# Substitutions in a minibinder against a DUF2188 domain-containing protein

The target was a DUF2188 domain-containing protein from an Acetobacteraceae bacterium.

Target sequence: MSKSVFIVPHPAHSTGKPVEHHEVKKAGGEVLHKTKTQKEAIDWAKEKGHVPHVAREKETKPDPNNPEHWRKV

Starting binder: QISYKEALELIKKEVKKIIKLLNEGKLEPTSPHIAPIIEIIQEVKENNGDADDDSFYRIENLAFDALEDVTKKKKGDVKEDIDSIYNLVYSLLS

Predicted complex (target, then binder):
Amino acid sequence: MSKSVFIVPHPAHSTGKPVEHHEVKKAGGEVLHKTKTQKEAIDWAKEKGHVPHVAREKETKPDPNNPEHWRKV
Amino acid sequence: QISYKEALELIKKEVKKIIKLLNEGKLEPTSPHIAPIIEIIQEVKENNGDADDDSFYRIENLAFDALEDVTKKKKGDVKEDIDSIYNLVYSLLS
Repeated sequence: MSKSVFIVPHPAHSTGKPVEHHEVKKAGGEVLHKTKTQKEAIDWAKEKGHVPHVAREKETKPDPNNPEHWRKV
Repeated sequence: QISYKEALELIKKEVKKIIKLLNEGKLEPTSPHIAPIIEIIQEVKENNGDADDDSFYRIENLAFDALEDVTKKKKGDVKEDIDSIYNLVYSLLS
């Protein structure tokens, strides 16, 4: 079973709006956790034994199946 | 050892060098000036426990994106990444 999780800001950085929270999601879209900051999302994911990936800022709708949309942290 | 404001001023210096190189049509010489941005952010994280707000993570993310874009020879994307860093730093210093 994949340990990868995908951390995305809401709203996306590409919208130009201030980020309100970050979601930690599985590839299939299940939201596992929400945090105020990206650091909190990364720390939570690592503490739970996941491998976190953060979305590149320019991607409005990053795709977990496209590795070029993400950076492993 | 490095304060929040000192880090932003150092990053601003590197960004200006990168923009100058890009304006001269130089791509790969930007990498030695992008990498220090990441190092500055990492030092701030070590020195300022609660200074890990999204702004510094965004700058770090953009710097990593820029290094990858240099490797892939995506000059337009490098410029976009660097302009985003500049705008964030300017906003934070305002």

All structures and binding outcomes below were predicted computationally, and none was measured in an assay.

## Helix 3 and its neighbours

Step 1 introduced N47L/Y57D, which made the binder far superior to the starting design in predicted binding. Binder Y57, in helix 3, had packed against target Q38, K39 and I42, whereas the small aspartate only grazed Q38. Position 47, in helix 2, made no lasting target contact in either form. The pose shifted, and binder D54 exchanged its contacts with target H22, T37 and the Q38 backbone for a hydrogen bond to H13 and packing against V19. These changes did not readily explain the gain or apportion it between the substitutions. The variant became the parent.

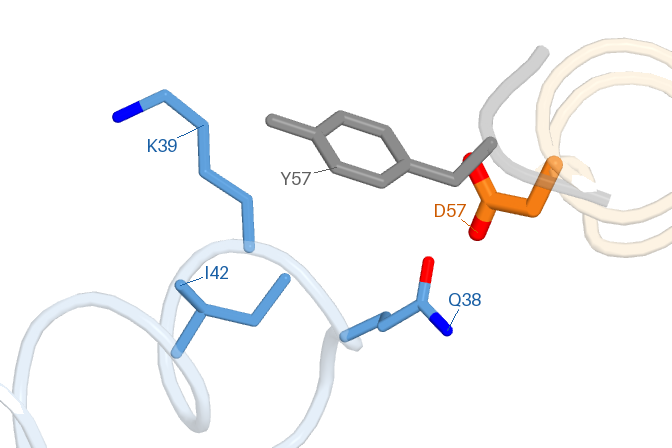
Y57D beside target Q38, K39 and I42, with the old side chain in gray, the new one in orange and target residues in blue. Here and below, any dashes link polar atoms that lie close in one sampled model; the text counts only contacts that most of the models share.

In step 2, K74D/D81F amounted to a large downgrade in predicted binding. Binder loop position 74 had no stable target contact before or after. In helix 4, D81 had brushed target R56, and F81 instead packed against target K58, while binder D57 settled against target Q38. Removing an acid near two basic target residues may have been costly, but the parent was kept without either substitution being isolated.

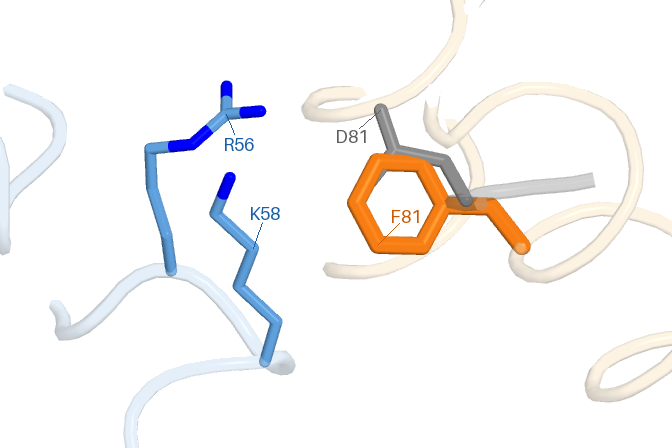
D81F with target R56 and K58.

With D57W/D81F in step 3, the binder was expected to bind much less readily. The aspartates had only skimmed target Q38 and R56, respectively, and the variant had no reliable pose in which to examine the aromatic replacements. D81F was common to this loss and the previous one, which made it a suspect.

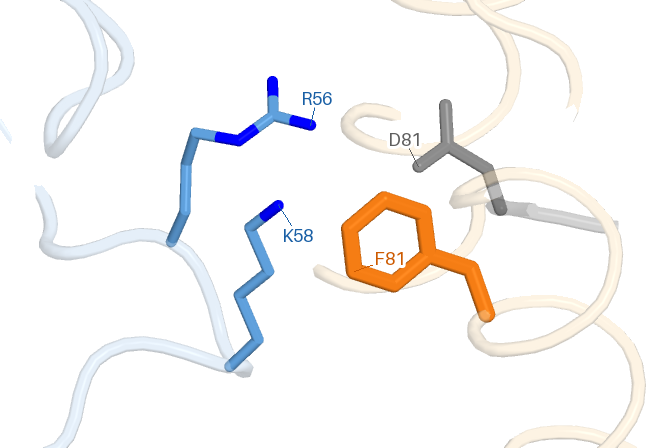
D81F shown near target R56 and K58.

The step 4 variant, R58V/E68W, gave a large loss of predicted affinity. Binder R58 had hydrogen-bonded to target H13, formed a salt bridge with target E57 and packed against both. Binder E68 had paired with target R56 and lain against R71. The variant could not be placed with confidence, plausibly because neither valine nor tryptophan could replace these helix 3 charge pairs.

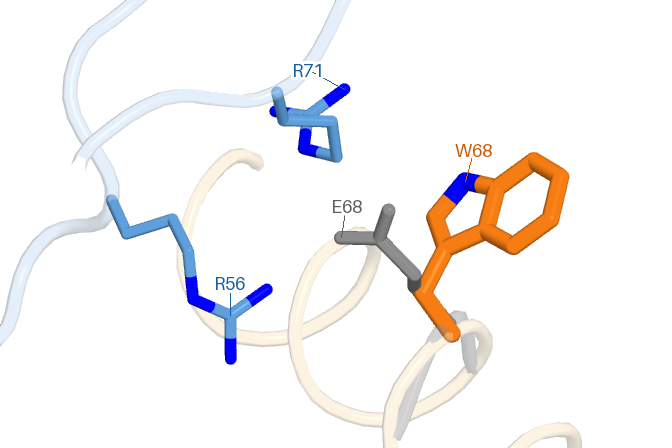
E68W with target R56 and R71, the variant laid onto the parent's pose.

In step 5, A51V/D52N/D57W made the binder superior to the parent in modelled binding. In the loop before helix 3, V51 made a slight new contact with target K39. Binder N52 gave up the aspartate's salt bridge to target K36, but hydrogen-bonded to T37 and E40 and packed against T37 and K39. A neutral amide can donate hydrogen bonds and plausibly suited the acidic E40. Binder W57 covered target I42 and the aliphatic part of K39, which D57 had not reached.

The pose shifted again. Binder D54 left target H13 and V19 and recovered its original contacts with H22, T37 and the Q38 backbone, while binder N61 lost a hydrogen bond to target E57. No single substitution could be credited, although tryptophan at 57 was evidently acceptable in this setting. All three were carried forward with N47L as the new parent.

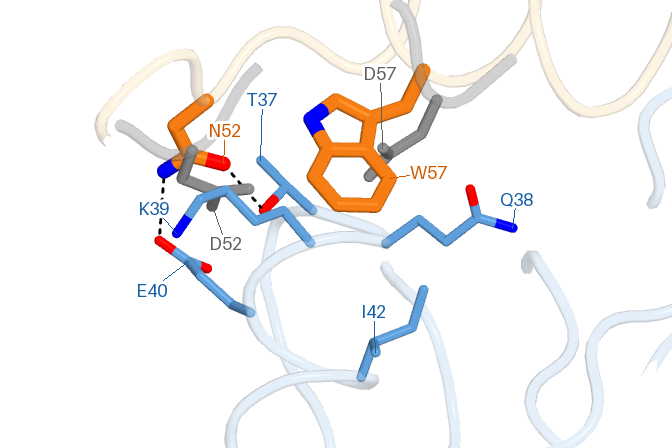
D52N and D57W with target T37, Q38, K39, E40 and I42, the old binder laid onto the new pose.

## The face toward target R56, K58 and R71

Step 6, L10I/E43R/F64H, was a downgrade in predicted binding and was not retained. Binder positions 10 and 43, in helices 1 and 2, stayed clear of the target. H64 packed against target R71 as F64 had, but the backbone of binder D65 lost its hydrogen bond to target R56. The smaller, more polar imidazole may have been a poorer partner for arginine than a phenyl ring.

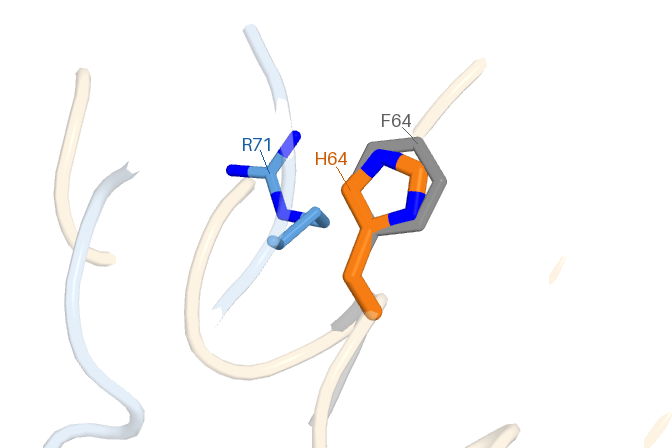
F64H beside target R71.

Carrying G49P/E60D in step 7, the binder was predicted to engage the target far less readily. Binder loop position 49 remained at the edge of target K39, and helix 3 position 60 at the edge of target R71. Binder D69 even gained a salt bridge to target K58, so the contacts did not account for the loss.

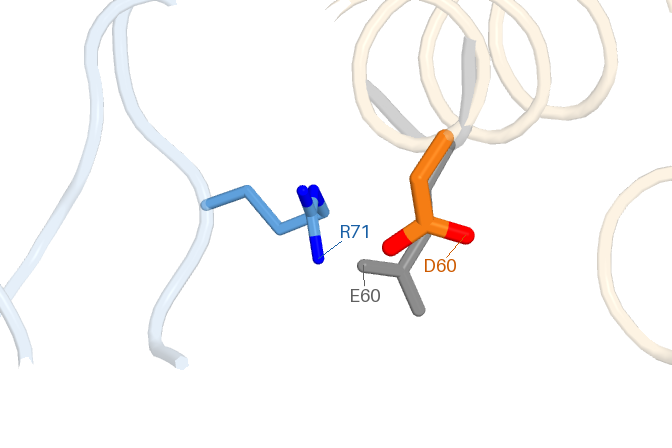
E60D with target R71.

For L10I/E14N/K74D in step 8, predicted affinity fell sharply. Neither helix 1 position touched the target. Replacing binder K74 removed a positive charge close to target K58, but D74 formed no lasting contact in its place. The binder D65 backbone hydrogen bond to target R56 disappeared, as did the salt bridge from binder K72 to target E68. Relieving an apparent repulsion was therefore not enough in this combination.

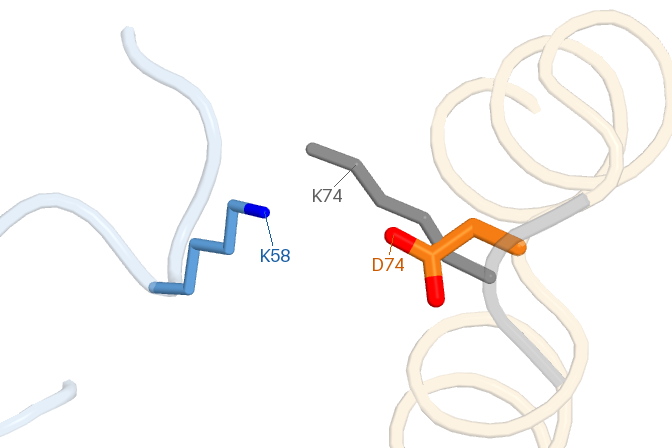
K74D with target K58.

In step 9, E60D/L67A left the binder far inferior to the parent in computed binding. Binder D60 now formed a salt bridge with target R71, which E60 had only grazed. Binder N61 regained its hydrogen bond to target E57, while binder K72 lost its pairing with target E68. Position 67 made no steady target contact, so any cost of the alanine presumably arose within the binder. Aspartate also favours helices less than glutamate does, which may have weakened helix 3 here and in step 7.

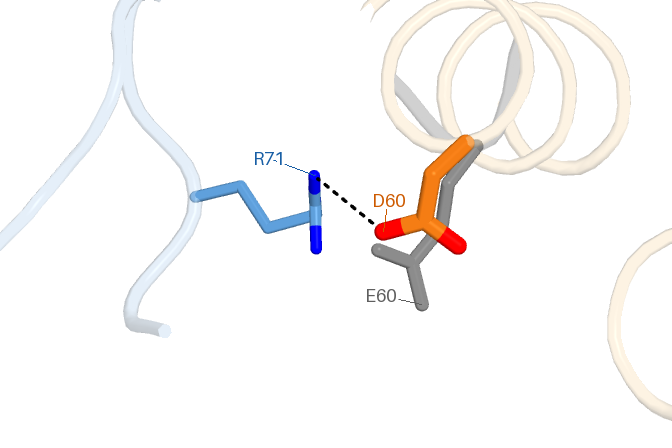
E60D shown beside target R71.

F64W/D69Q, in step 10, represented a major downgrade in predicted binding. Binder F64 had rested on target R71, and binder D69 had formed a salt bridge with target R56. No dependable pose was obtained for the variant. The larger indole may have fitted poorly, or neutralizing D69 may have removed an important attraction to this basic patch.

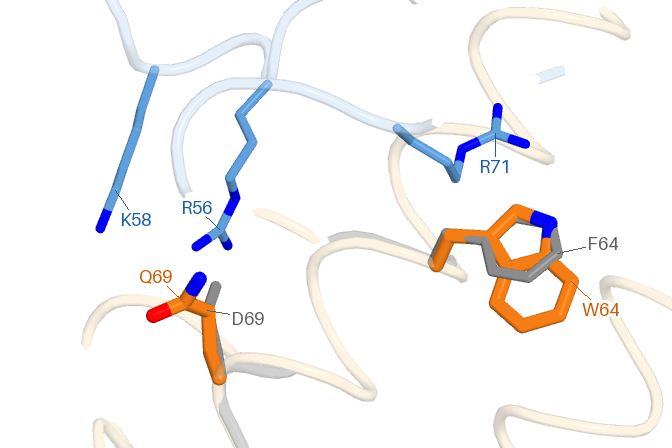
D69Q and F64W with target R56, K58 and R71, the variant laid onto the parent's pose.

## The loop before helix 3 and the contacts along the helix

With G49P/I82M in step 11, the binder was expected to bind about as before, and the parent was kept. Binder P49 grazed target K39 as glycine had, and helix 4 position 82 made no stable target contact with either side chain. This tolerance of proline pointed to E60D as the likelier cause of the loss in step 7.

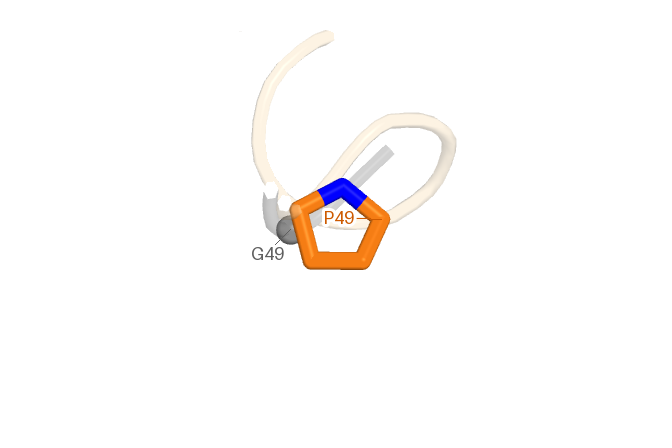
G49P, with no target residue close enough to be drawn.

The step 12 variant, G49E/R58M, showed a large drop in predicted affinity and no trustworthy pose. Binder G49 had been marginal to target K39, whereas binder R58 had engaged both target H13 and E57. Methionine offers a long side chain but lacks the charge and hydrogen-bond donors of arginine. Together with step 4, this suggested a need for the guanidinium group, although R58 was never replaced alone.

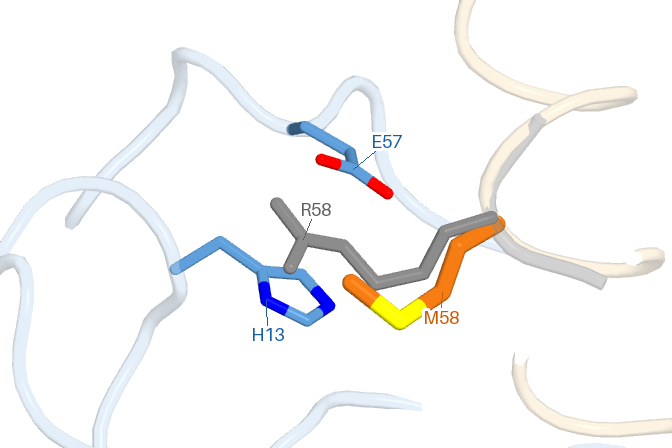
R58M with target H13 and E57, the variant laid onto the parent's pose.

In step 13, I2L/F64H/E68D made the binder much inferior to the parent in predicted binding. Binder position 2 lay away from the target, and H64 again packed against target R71. Binder D68 formed a salt bridge with target R56, where E68 had simply packed. However, binder K72 lost its bridge to target E68, and binder K74 no longer lay close to target K58. As in step 9, a new ion pair did not rescue a variant with a shortened helix 3 acid.

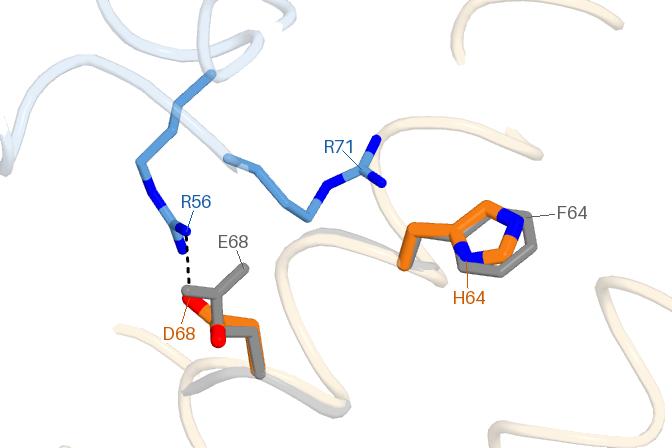
E68D and F64H with target R56 and R71, the old binder laid onto the new pose.

Step 14, V51L/L62F, was a steep downgrade in modelled binding. Binder L51 lost the valine's light contact with target K39, while F62 packed against target E57 as the leucine had. The pose shifted, and binder N52 lost its hydrogen bonds to target T37 and E40 and its packing against K39. New contacts from binder D54, N61 and D65 to target V19, E57 and R71, respectively, apparently did not compensate. Either larger side chain might have displaced the loop.

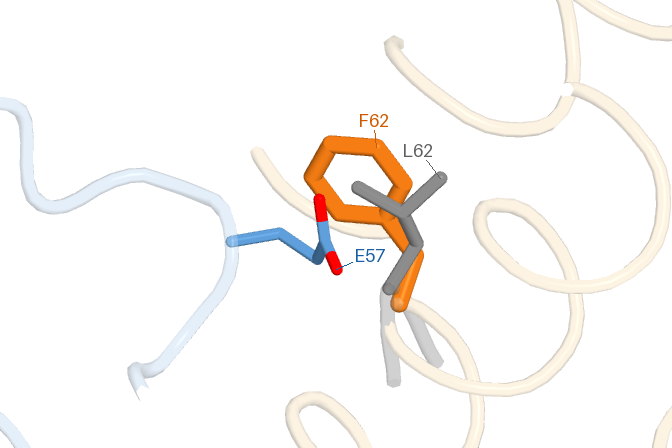
L62F beside target E57.

Bearing L10I/E24Q/E60D in step 15, the binder was predicted to bind far less readily. The helix 1 substitutions were off the interface, and binder D60 remained on the fringe of target R71. Binder N52 no longer packed against target K39, and binder K72 lost its bridge to target E68. Every variant containing E60D had now fared much worse, consistent with a cost to helix 3.

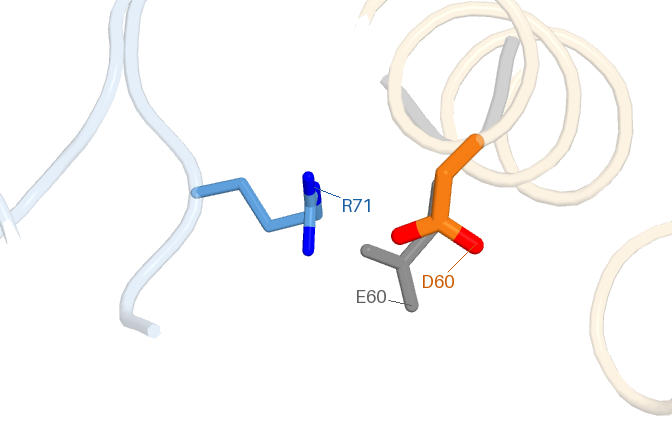
E60D and target R71.

For L10I/Q42D/D81F in step 16, predicted affinity dropped heavily, and the complex could not be modelled reliably. Binder L10 and Q42 had made no steady target contact, and D81 had only brushed target R56, so lost contacts offered little explanation. Both L10I and D81F had appeared in earlier losses, and an effect on the binder's own fold was possible.

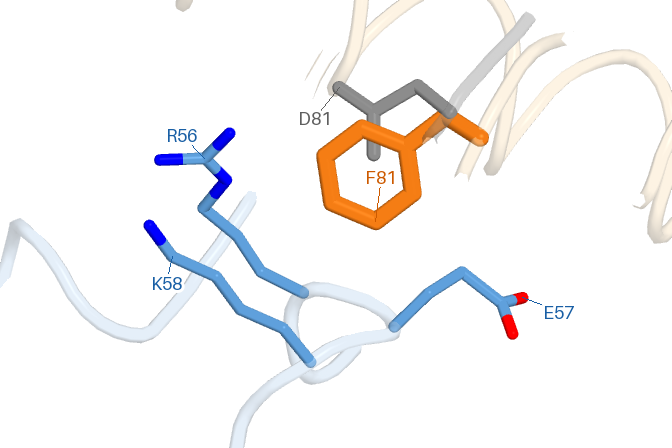
D81F with target R56, E57 and K58.

In step 17, K5R/S31A/N52D rendered the binder far inferior to the parent in predicted binding. Positions 5 and 31, in helices 1 and 2, did not engage the target. Binder D52 kept the hydrogen bond and packing with target T37, but lost the packing against K39 and the hydrogen bond to E40. Its carboxylate instead sat close to that of E40. This repulsion was a plausible cause in this pose, since D52 had paired with target K36 in the step 1 design.

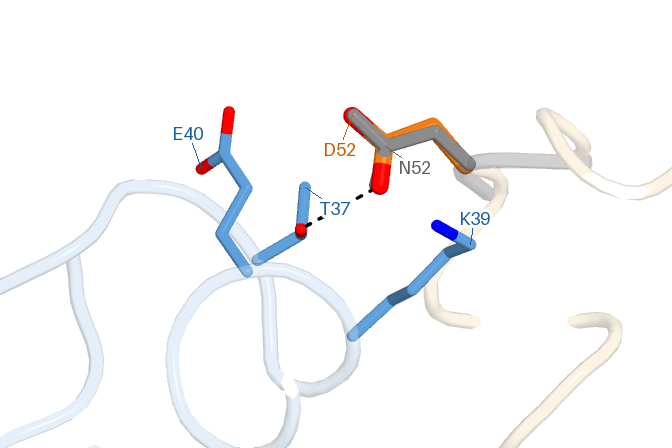
N52D with target T37, K39 and E40.

## The interface as a whole

The best design was the step 5 variant, which differed from the start by N47L/A51V/D52N/Y57W. It had a confidently modelled interface and was predicted to bind far better than the starting binder.

Final binder: QISYKEALELIKKEVKKIIKLLNEGKLEPTSPHIAPIIEIIQEVKELNGDVNDDSFWRIENLAFDALEDVTKKKKGDVKEDIDSIYNLVYSLLS

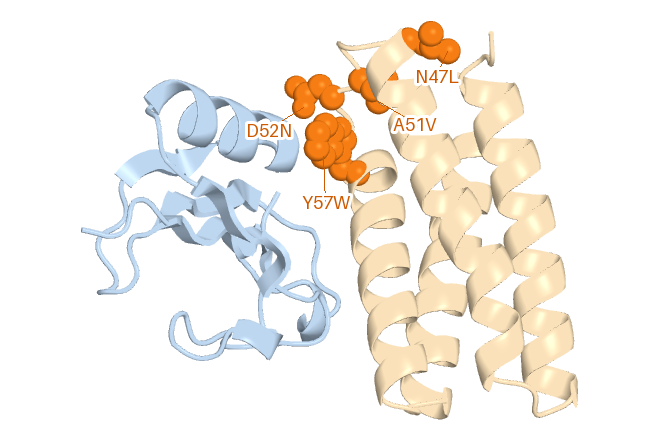
The final complex, with the target in pale blue, the binder in pale orange and side chains that differ from the start as orange spheres.

The predictions favoured an interface carried by binder helix 3 and the loop before it. At one end, they favoured a neutral amide at binder 52 for target T37 and E40, and an aspartate at 54 for target H22, T37 and the Q38 backbone. Tryptophan at binder 57 covered target K39 and I42, although step 1 showed that a design could improve without an aromatic there.

In the middle, the favoured design kept binder R58 against target H13 and E57, and binder N61 hydrogen-bonded to target Q38 and R71. Binder L62 packed against target E57, and binder F64 against target R71. At the other end, the basic target residues called for acids, with binder D65, E68 and D69 around R56 and binder D77 paired with K58. Binder K72 added a salt bridge to target E68.

The predictions disfavoured variants that replaced binder R58, altered F64, neutralized D69, shortened E60 or E68, or enlarged V51 and L62 together. They also disfavoured returning an acid to position 52 beside target E40, and all variants containing L10I, K74D or D81F. Because substitutions always came in combinations, these preferences remained inferences, and an added salt bridge was not a reliable sign of better predicted binding.